Student: The target is the bacterial flagellar assembly factor FliW: MRIYTRQFGELTVSEDKVIYFEEGIIGFPEYKRFVLLETDVDRPFLWLMSLDEPEFCLPLLPGDVVEGYREGISLYLKGRRDQAVYVVVTLGREPESVTVNLKGPILIDVKNGKGRQVIIDSDAFALSYPLLGDVDTDKEAR

The starting antibody Fv, numbered sequentially along each chain, is: VH: QVQLVQSGAEVKKPGASVKVSCKAFGYTSTPFAIHWVRQAPGQGLEWVGWIYIEYAWRRYAQKFQGRVTMTRDTSISTAYMELSRLRSDDTAVYYCARLPRSSGPSNPSWGQGTMVTVSS VL: DIQMTQSPSSVSASVGDRVTIACQASQYIDDYLNWYQQRPGKAPQLLIYKASNLQSGVPSRFSGSGSGTDFTLTINSLQPEDFATYYCQQSDGFTYTFGGGTKLEIK

Folding the sequences together gives this model.
């Protein structure tokens, strides 16, 4: 199908690229059909775009940008090792203000075209984890 | 005190590519961007782009989109800038730099510059 | 990309003079603006960050002002070492832009 988007222009999306979120995204249960997009300009970020509302588009990073994250949420993977783990990114105004959501990961089973967002019930995982860490320059090596 | 040391001068023909390296010494515990800035002879400064070495997260000036590729090798703390389809007006000194951050104090530093000459 | 317009492109002045250099952004950038000095054959050196903060080691005769879209670098009582080219540079958002430069020459 052909879709015009403000961010990516006109796109052609084949049905085998559609990822179904049976319960939608948290806060948006009506958005159930998504596509995962990559562009050279936005690497390493990926974009999860709703086909129900293409202006709804989430920037994602692989969960492994945070060391040990996949292991830390293993109970929520339910033994399915073939799921890709992503964290939702909040871009902010500048690079230092970019955060990732460790409490609400996106899990994608690429083989079956299924996705879900889960809520991690643990205070060990921040909702707004700084991508660049604590970027106070006074914490540089001496 | 981050110190930046760049690769040596290059002479290239139009249509070729050039890859300039920038090695960082005096590492910090936090990620930082390596910026690339060029200056043609007798001309002003022109920002080319940045790359965060740890994540290979990069942004380019619109003018260079499609011709520049910034990469890195984390094992040797080195950033690279490759410019393709060279033209004579790409002749410039290419600096790598750590520039001030938009959100806070910074410790800026500049590499020594790499002269790239593009001539037939 | 945000456009940065710097004026004048050159200025002639004498030792002891007061010089003002202007820089204008094509859109609102708060105070995310830096000023650099470049002497011939050298890499640029940071003078002012975040519009008005003097970098460590820079003489107090340099000052920066402005916010939003209009910015000014002022040099009070010029010294011989101040004859150089000056650049503004915006750091708002994810891409950076330099102004065209102002060459300060001895009169």
């Amino acid at each position: 199908m052909r879709i015009y988007t403000r961010q990516f222009g006109e796109l052609t999306v084949s049905e085998d690229k559609v990822i179904y979120f049976e319960e939608g995204i948290i806060g948006f249960p009506e958005y159930k059909r998504f596509v995962l997009l990559e562009t050279d300009v936005d690497r390493p970020f990926l974009w999860l775009m709703s086909l129900d509302e293409p202006e709804f588009c989430l920037p994602l990073l692989p969960g492994d940008v945070v060391e040990g994250y996949r292991e830390g949420i293993s109970l929520y993977l339910k033994g399915r090792r073939d799921q890709a783990v992503y964290v939702v990114v909040t871009l902010g105004r500048e690079p230092e203000s970019v955060t990732v959501n460790l409490k609400g990961p996106i899990l994608i089973d690429v083989k079956n075209g299924k996705g879900r967002q889960v809520i991690i019930d643990s205070d060990a995982f921040a909702l707004s984890y700084p991508l660049l860490g604590d970027v106070d320059t006074d914490k540089e090596a001496r | 005190q981050v110190q930046l040391v760049q690769s040596g001068a290059e002479v290239k023909k139009p249509g070729a590519s050039v890859k300039v390296s920038c090695k960082a010494f005096g590492y910090t515990s936090t990620p930082f961007a390596i910026h690339w800035v060029r200056q043609a002879p007798g001309q002003g400064l022109e920002w080319v782009g940045w790359i965060y070495i740890e994540y290979a997260w990069r942004r380019y000036a619109q003018k260079f989109q499609g011709r520049v590729t910034m990469t890195r090798d984390t094992s040797i703390s080195t950033a690279y800038m490759e410019l393709s389809r060279l033209r004579s007006d790409d002749t410039a000194v290419y600096y790598c730099a750590r520039l001030p951050r938009s959100s806070g104090p910074s410790n800026p530093s500049w590499g020594q510059g790499t002269m790239v000459t593009v001539s037939s | 990309d945000i456009q940065m317009t710097q004026s004048p492109s050159s200025v002639s002045a004498s030792v002891g003079d007061r010089v003002t250099i202007a820089c204008q952004a094509s859109q609102y950038i708060d105070d995310y603006l830096n000023w650099y000095q470049q002497r011939p054959g050298k890499a640029p050196q940071l003078l002012i960050y975040k519009a008005s903060n003097l970098q460590s080691g820079v003489p107090s005769r340099f000052s920066g002002s402005g916010s939003g879209t209009d910015f000014t670098l002022t040099i009070n009582s010029l010294q011989p070492e101040d004859f150089a080219t000056y650049y503004c540079q915006q750091s708002d958002g994810f891409t950076y832009t330099f102004g065209g430069g102002t060459k300060l020459e001895i009169k």

Tutor: Every structure and effect here is a computed prediction, not a measurement.

Student: In the light chain, L:Phe94 rests against target residues Arg93, Glu94, Pro95 and Val98. Would L:p.Phe94Tyr hurt the binder's grip?

Tutor: No, it is predicted to improve it, and this mutant becomes the baseline. Tyrosine gives up Val98 but hydrogen-bonds to the Gly92 backbone, while heavy-chain H:Ser102 gains a bond to Glu94 (unprefixed residues are always the target's). The hydroxyl probably anchors a ring that already fits.

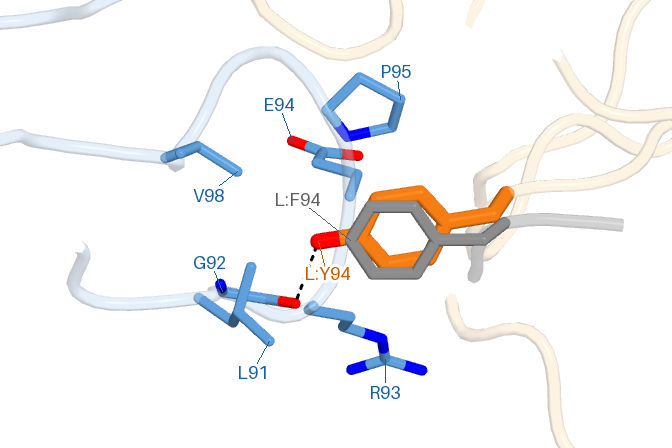
L:p.Phe94Tyr near target Gly92 to Pro95, with the old side chain gray, the new one orange and target residues blue. These views use one predicted model apiece and draw its polar contacts as dashes; some don't hold up in repeat predictions, and the text doesn't count them.

Student: H:Tyr52 touches Pro95 and Leu132. Would H:p.Tyr52Leu be worth keeping?

Tutor: No, predicted binding declines. Leucine retains Leu132 but loses Pro95, suggesting that it takes the longer aromatic side chain to span them.

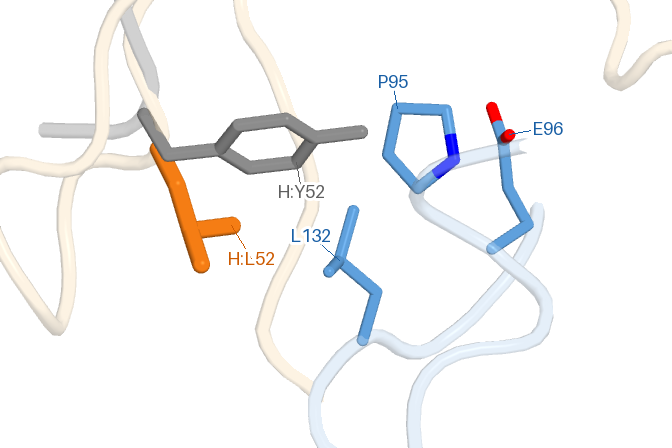
H:p.Tyr52Leu beside target Pro95, Glu96 and Leu132.

Student: H:Thr28 grazes Thr137, and H:Trp50 lies against Pro95. Does H:p.Thr28Asp + H:p.Trp50Val hurt or help?

Tutor: It hurts predicted binding badly. The mutant has no reliable placement on the target, so its contacts cannot be read. Losing a broad ring against proline is a plausible cause, but the aspartate could also contribute.

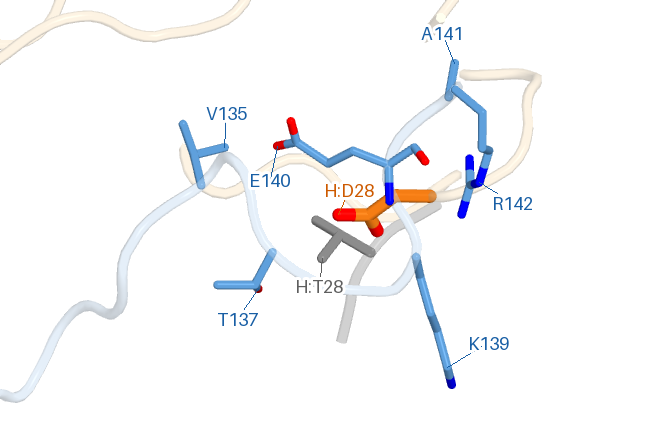
H:p.Thr28Asp, overlaid on the baseline's pose, near target Thr137, Lys139 and Glu140.

Student: H:Thr30 just brushes Thr137, while L:Tyr94 bonds to Gly92 and lines Arg93 to Pro95. Before I order H:p.Thr30Ser + L:p.Tyr94Trp, does it hurt binding?

Tutor: Yes, modelled binding suffers greatly. Serine makes no lasting contact. Tryptophan keeps the Gly92 bond and reaches Phe45, Leu91 and Val98, but leaves Arg93, and H:Tyr55 loses its bond to the Leu131 backbone. The bulkier ring may unsettle its surroundings, though its effect isn't isolated.

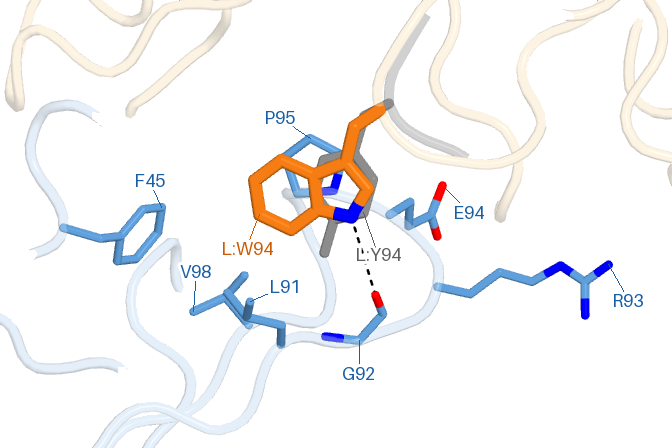
L:p.Tyr94Trp among target Phe45, Leu91 to Pro95, and Val98.

Student: H:Pro31 skims Leu131 and Leu132. H:Tyr55 contacts both, plus Val65, and bonds to the Leu131 backbone. Any binding penalty from H:p.Pro31Asn + H:p.Tyr55Ile?

Tutor: None; it's a predicted bonus, and both join the baseline. Asparagine settles against Leu132 and hydrogen-bonds to its backbone, while isoleucine keeps only the packing against Leu131. H:Tyr52 gains a bond to Glu96 as H:Arg101 loses its salt bridge there. Asparagine can donate hydrogen bonds where proline cannot, which may outweigh the losses, but the credit belongs to the pair.

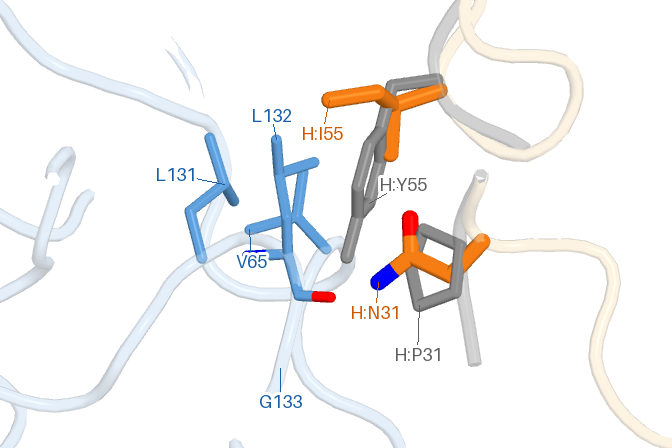
H:p.Pro31Asn + H:p.Tyr55Ile beside target Val65, Leu131, Leu132 and Gly133.

Student: With H:Asn31 bonded to Leu132 and H:Trp50 on Pro95, does H:p.Asn31Tyr + H:p.Trp50Ile leave binding better or worse than the baseline?

Tutor: Worse, by prediction. Tyrosine touches Leu132 without the backbone bond, isoleucine has no stable contact, and the bond from H:Tyr52 to Glu96 goes. A smaller side chain again seems a poor substitute for H:Trp50, although either substitution could be responsible.

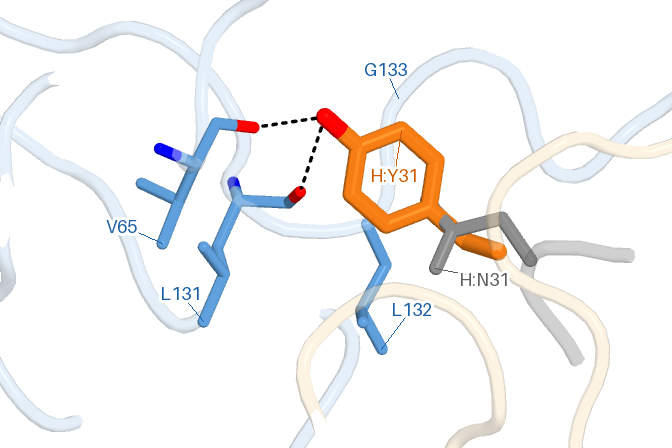
H:p.Asn31Tyr near target Val65 and Leu131 to Gly133.

Student: H:Gly104 has no regular target partner, and H:Asn107 hydrogen-bonds to Asp138. Would H:p.Gly104Arg + H:p.Asn107Ser hurt the grip?

Tutor: No, binding is expected to hold steady, and the baseline stays. Neither new residue engages the target, while L:Tyr94 picks up Val98. The Asp138 bond appears dispensable, or its loss is offset.

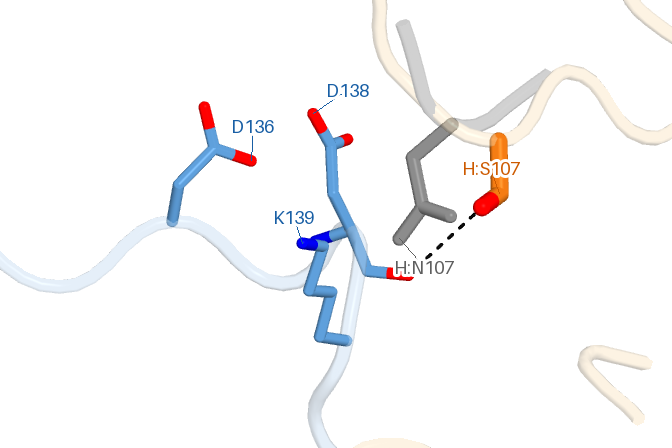
H:p.Asn107Ser near target Asp136, Asp138 and Lys139.

Student: H:Trp57 nestles among Pro44, Phe45, Pro95, Val98 and Leu131, while H:Arg101 hardly reaches Glu96. If H:p.Trp57Met + H:p.Arg101Asn were adopted, would it be worth keeping?

Tutor: No, predicted binding falls sharply. Asparagine bonds to Glu96, but methionine touches only Phe45 and Leu132. The binder shifts, H:Asn31 lets go of Leu132, and the H:Arg98 salt bridge moves from Asp138 to Asp134. A slim methionine probably cannot cover this hydrophobic patch as tryptophan does, though the asparagine may share the blame.

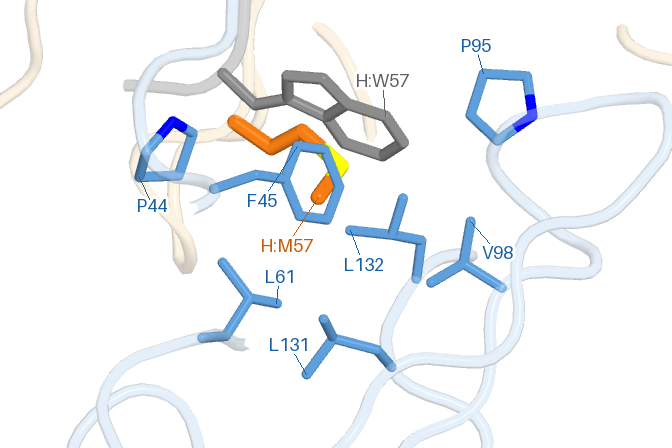
H:p.Trp57Met among target Pro44, Phe45, Pro95, Val98, Leu131 and Leu132.

Student: H:Tyr52 spans Pro95 and Leu132 and bonds to Glu96; L:Tyr94 lines Arg93 to Pro95 and bonds to Gly92. Say whether H:p.Tyr52Phe + L:p.Tyr94Asn hurts or helps.

Tutor: It hurts severely in the prediction, and no trustworthy bound arrangement emerges. Removing a hydroxyl at one site and a ring at the other may loosen the hold around Pro95, but there are no contacts to confirm that.

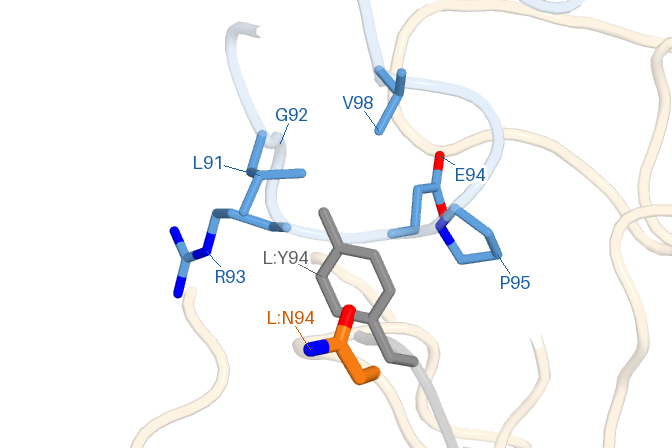
L:p.Tyr94Asn with target Leu91 to Pro95 and Val98.

Student: H:Ile55 leans on Leu131, and H:Asn107 bonds to Asp138. Before H:p.Ile55Thr + H:p.Asn107Asp goes on the order sheet, does it hurt binding?

Tutor: Yes, computed binding suffers. Threonine merely grazes Pro44, and aspartate finds no partner. H:Tyr52 loses its Glu96 bond and H:Arg98 its Asp138 bridge. Less hydrophobic surface and a negative charge near an acidic stretch are both plausible costs.

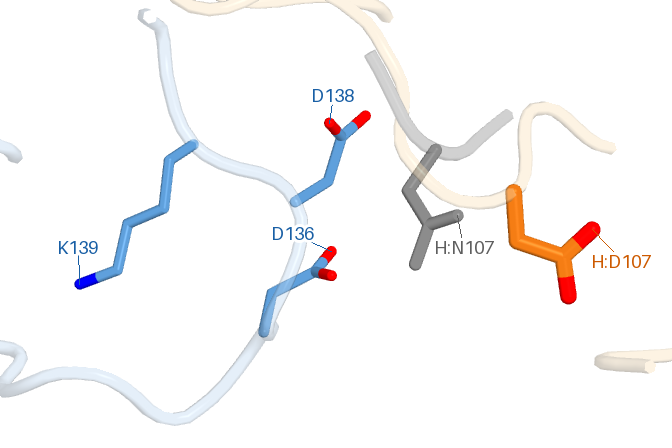
H:p.Asn107Asp near target Asp136, Asp138 and Lys139.

Student: H:Phe32 makes no consistent target contact. Any penalty from H:p.Phe32Tyr?

Tutor: None predicted, and no bonus either, so the baseline is unchanged. Tyrosine doesn't engage the target either, which presumably leaves its hydroxyl little to do.

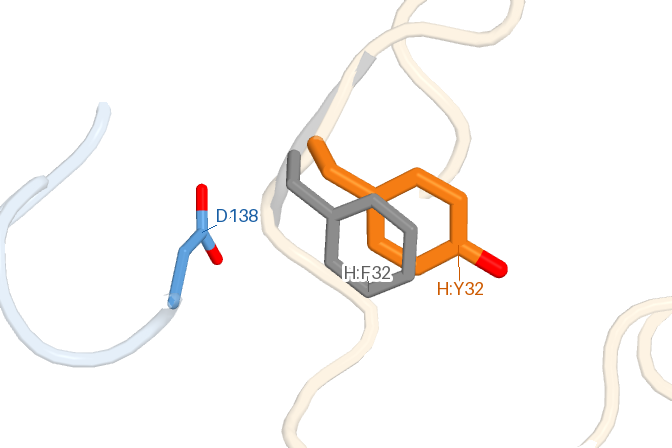
H:p.Phe32Tyr with target Asp138.

Student: H:Asn107 still bonds to Asp138, and L:Tyr94 holds Gly92 to Pro95. Is binding better or worse with H:p.Asn107Gln + L:p.Tyr94Trp?

Tutor: Far worse, as modelled. Glutamine loses Asp138. Tryptophan adds Leu91 and Val98, gives up packing against Arg93, and moves its backbone bond from Gly92 to Arg93. H:Arg101 regains its Glu96 bridge. Both mutants carrying this tryptophan fare very poorly, whereas losing the Asp138 bond is tolerated elsewhere, so suspicion falls on the larger ring.

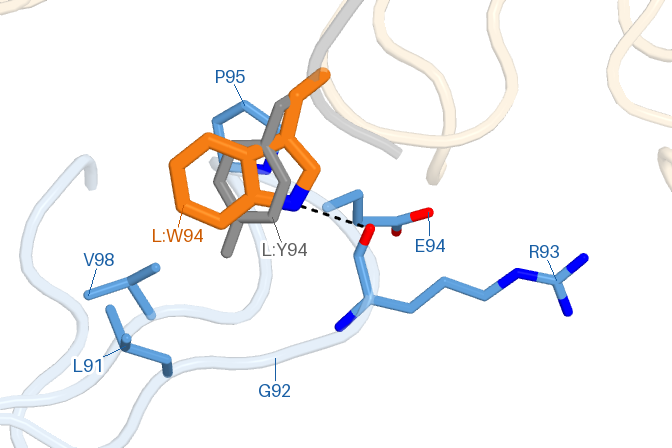
L:p.Tyr94Trp beside target Leu91 to Pro95 and Val98.

Student: Neither H:Phe32 nor H:Glu54 has a stable target contact. Would H:p.Phe32Tyr + H:p.Glu54Lys hurt the grip?

Tutor: No, it is predicted to improve it, and the pair enters the baseline. Tyrosine still has no partner, but lysine lies along Leu132 and bonds to the Leu131 backbone. The binder shifts: H:Thr28 bonds to Asp136, and H:Asn31 moves its backbone bond to Gly133, while H:Trp57 loses Leu131 and H:Arg98 its Asp138 bridge. Since H:p.Phe32Tyr alone is neutral, lysine is the likely driver. Its amine can donate to a backbone carbonyl, and its charge may suit the acidic stretch that follows.

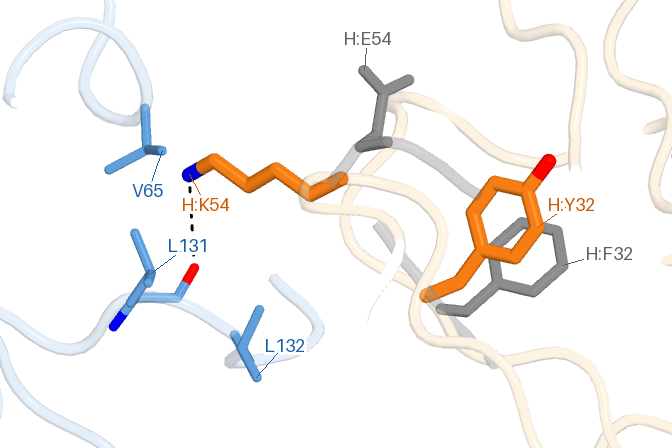
H:p.Phe32Tyr + H:p.Glu54Lys with target Val65, Leu131 and Leu132.

Student: H:Arg101 now touches Glu96 and forms a salt bridge with Asp138, while L:Gly93 skims Arg93 to Pro95. Would H:p.Arg101Asn + L:p.Gly93Tyr be worth keeping?

Tutor: No, predicted binding declines. Asparagine bonds to Glu96 and tyrosine meets Arg93, but the Asp138 bridge is gone. The binder also moves, separating H:Thr28 from Asp136 and H:Arg98 from Asp134. Lost charge, added bulk or both could explain it.

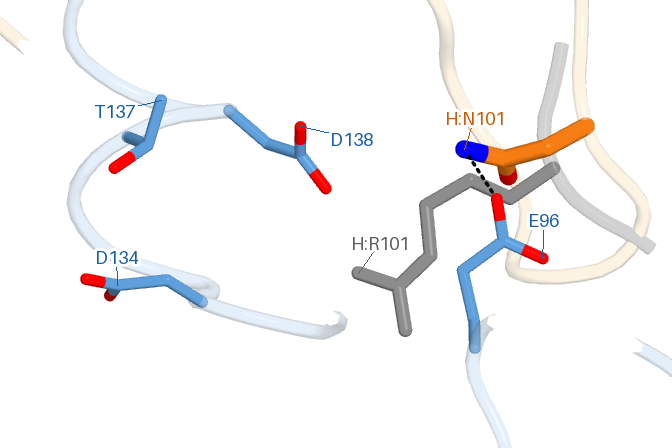
H:p.Arg101Asn near target Glu96, Asp134, Thr137 and Asp138.

Student: H:Arg98 pairs with Asp134 and bonds to Thr137, and L:Asp92 pairs with Arg93. Does H:p.Arg98Asn + L:p.Asp92Ile hurt or help?

Tutor: It hurts modelled binding. Neither replacement holds on to the target, and H:Lys54 switches its backbone bond from Leu131 to Val65. The lost salt bridges probably matter, though their shares can't be separated.

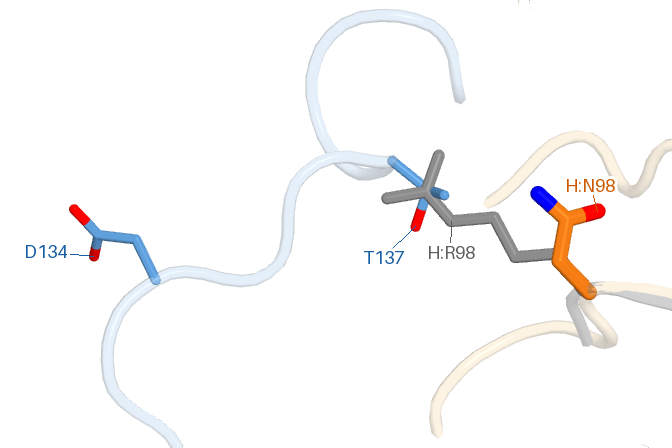
H:p.Arg98Asn beside target Asp134 and Thr137.

Student: Which design is best overall?

Tutor: The one carrying H:p.Pro31Asn + H:p.Phe32Tyr + H:p.Glu54Lys + H:p.Tyr55Ile + L:p.Phe94Tyr, predicted to bind far better than the start: VH: QVQLVQSGAEVKKPGASVKVSCKAFGYTSTNYAIHWVRQAPGQGLEWVGWIYIKIAWRRYAQKFQGRVTMTRDTSISTAYMELSRLRSDDTAVYYCARLPRSSGPSNPSWGQGTMVTVSS VL: DIQMTQSPSSVSASVGDRVTIACQASQYIDDYLNWYQQRPGKAPQLLIYKASNLQSGVPSRFSGSGSGTDFTLTINSLQPEDFATYYCQQSDGYTYTFGGGTKLEIK

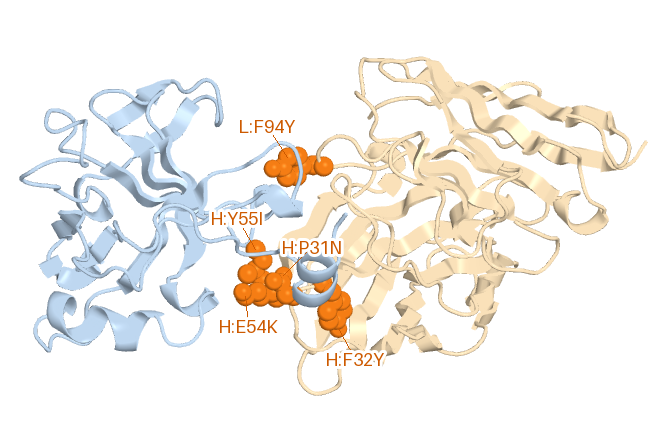
The final complex, with the target pale blue, the binder pale orange and side chains that differ from the start as orange spheres.

Student: What does FliW want from a binder?

Tutor: The predictions favor aromatic rings around Pro95: H:Trp50, H:Tyr52, L:Tyr94 and H:Trp57, which also covers Pro44 and Phe45. The tyrosines have direct support from single substitutions, while the tryptophans are judged only from pairs. Along Leu131 to Gly133, the preference is for side chains that hydrogen-bond to the backbone, H:Asn31 and H:Lys54, beside a hydrophobic H:Ile55. Complementary charges complete the site, with H:Arg98 and H:Arg101 facing Asp134 and Asp138, and L:Asp30 and L:Asp92 facing Arg93.

The predictions argue against shrinking those rings, removing the salt bridges or adding acids near the Asp134 to Glu140 stretch. They also disfavor tryptophan in place of L:Tyr94, even though it touches more of the target.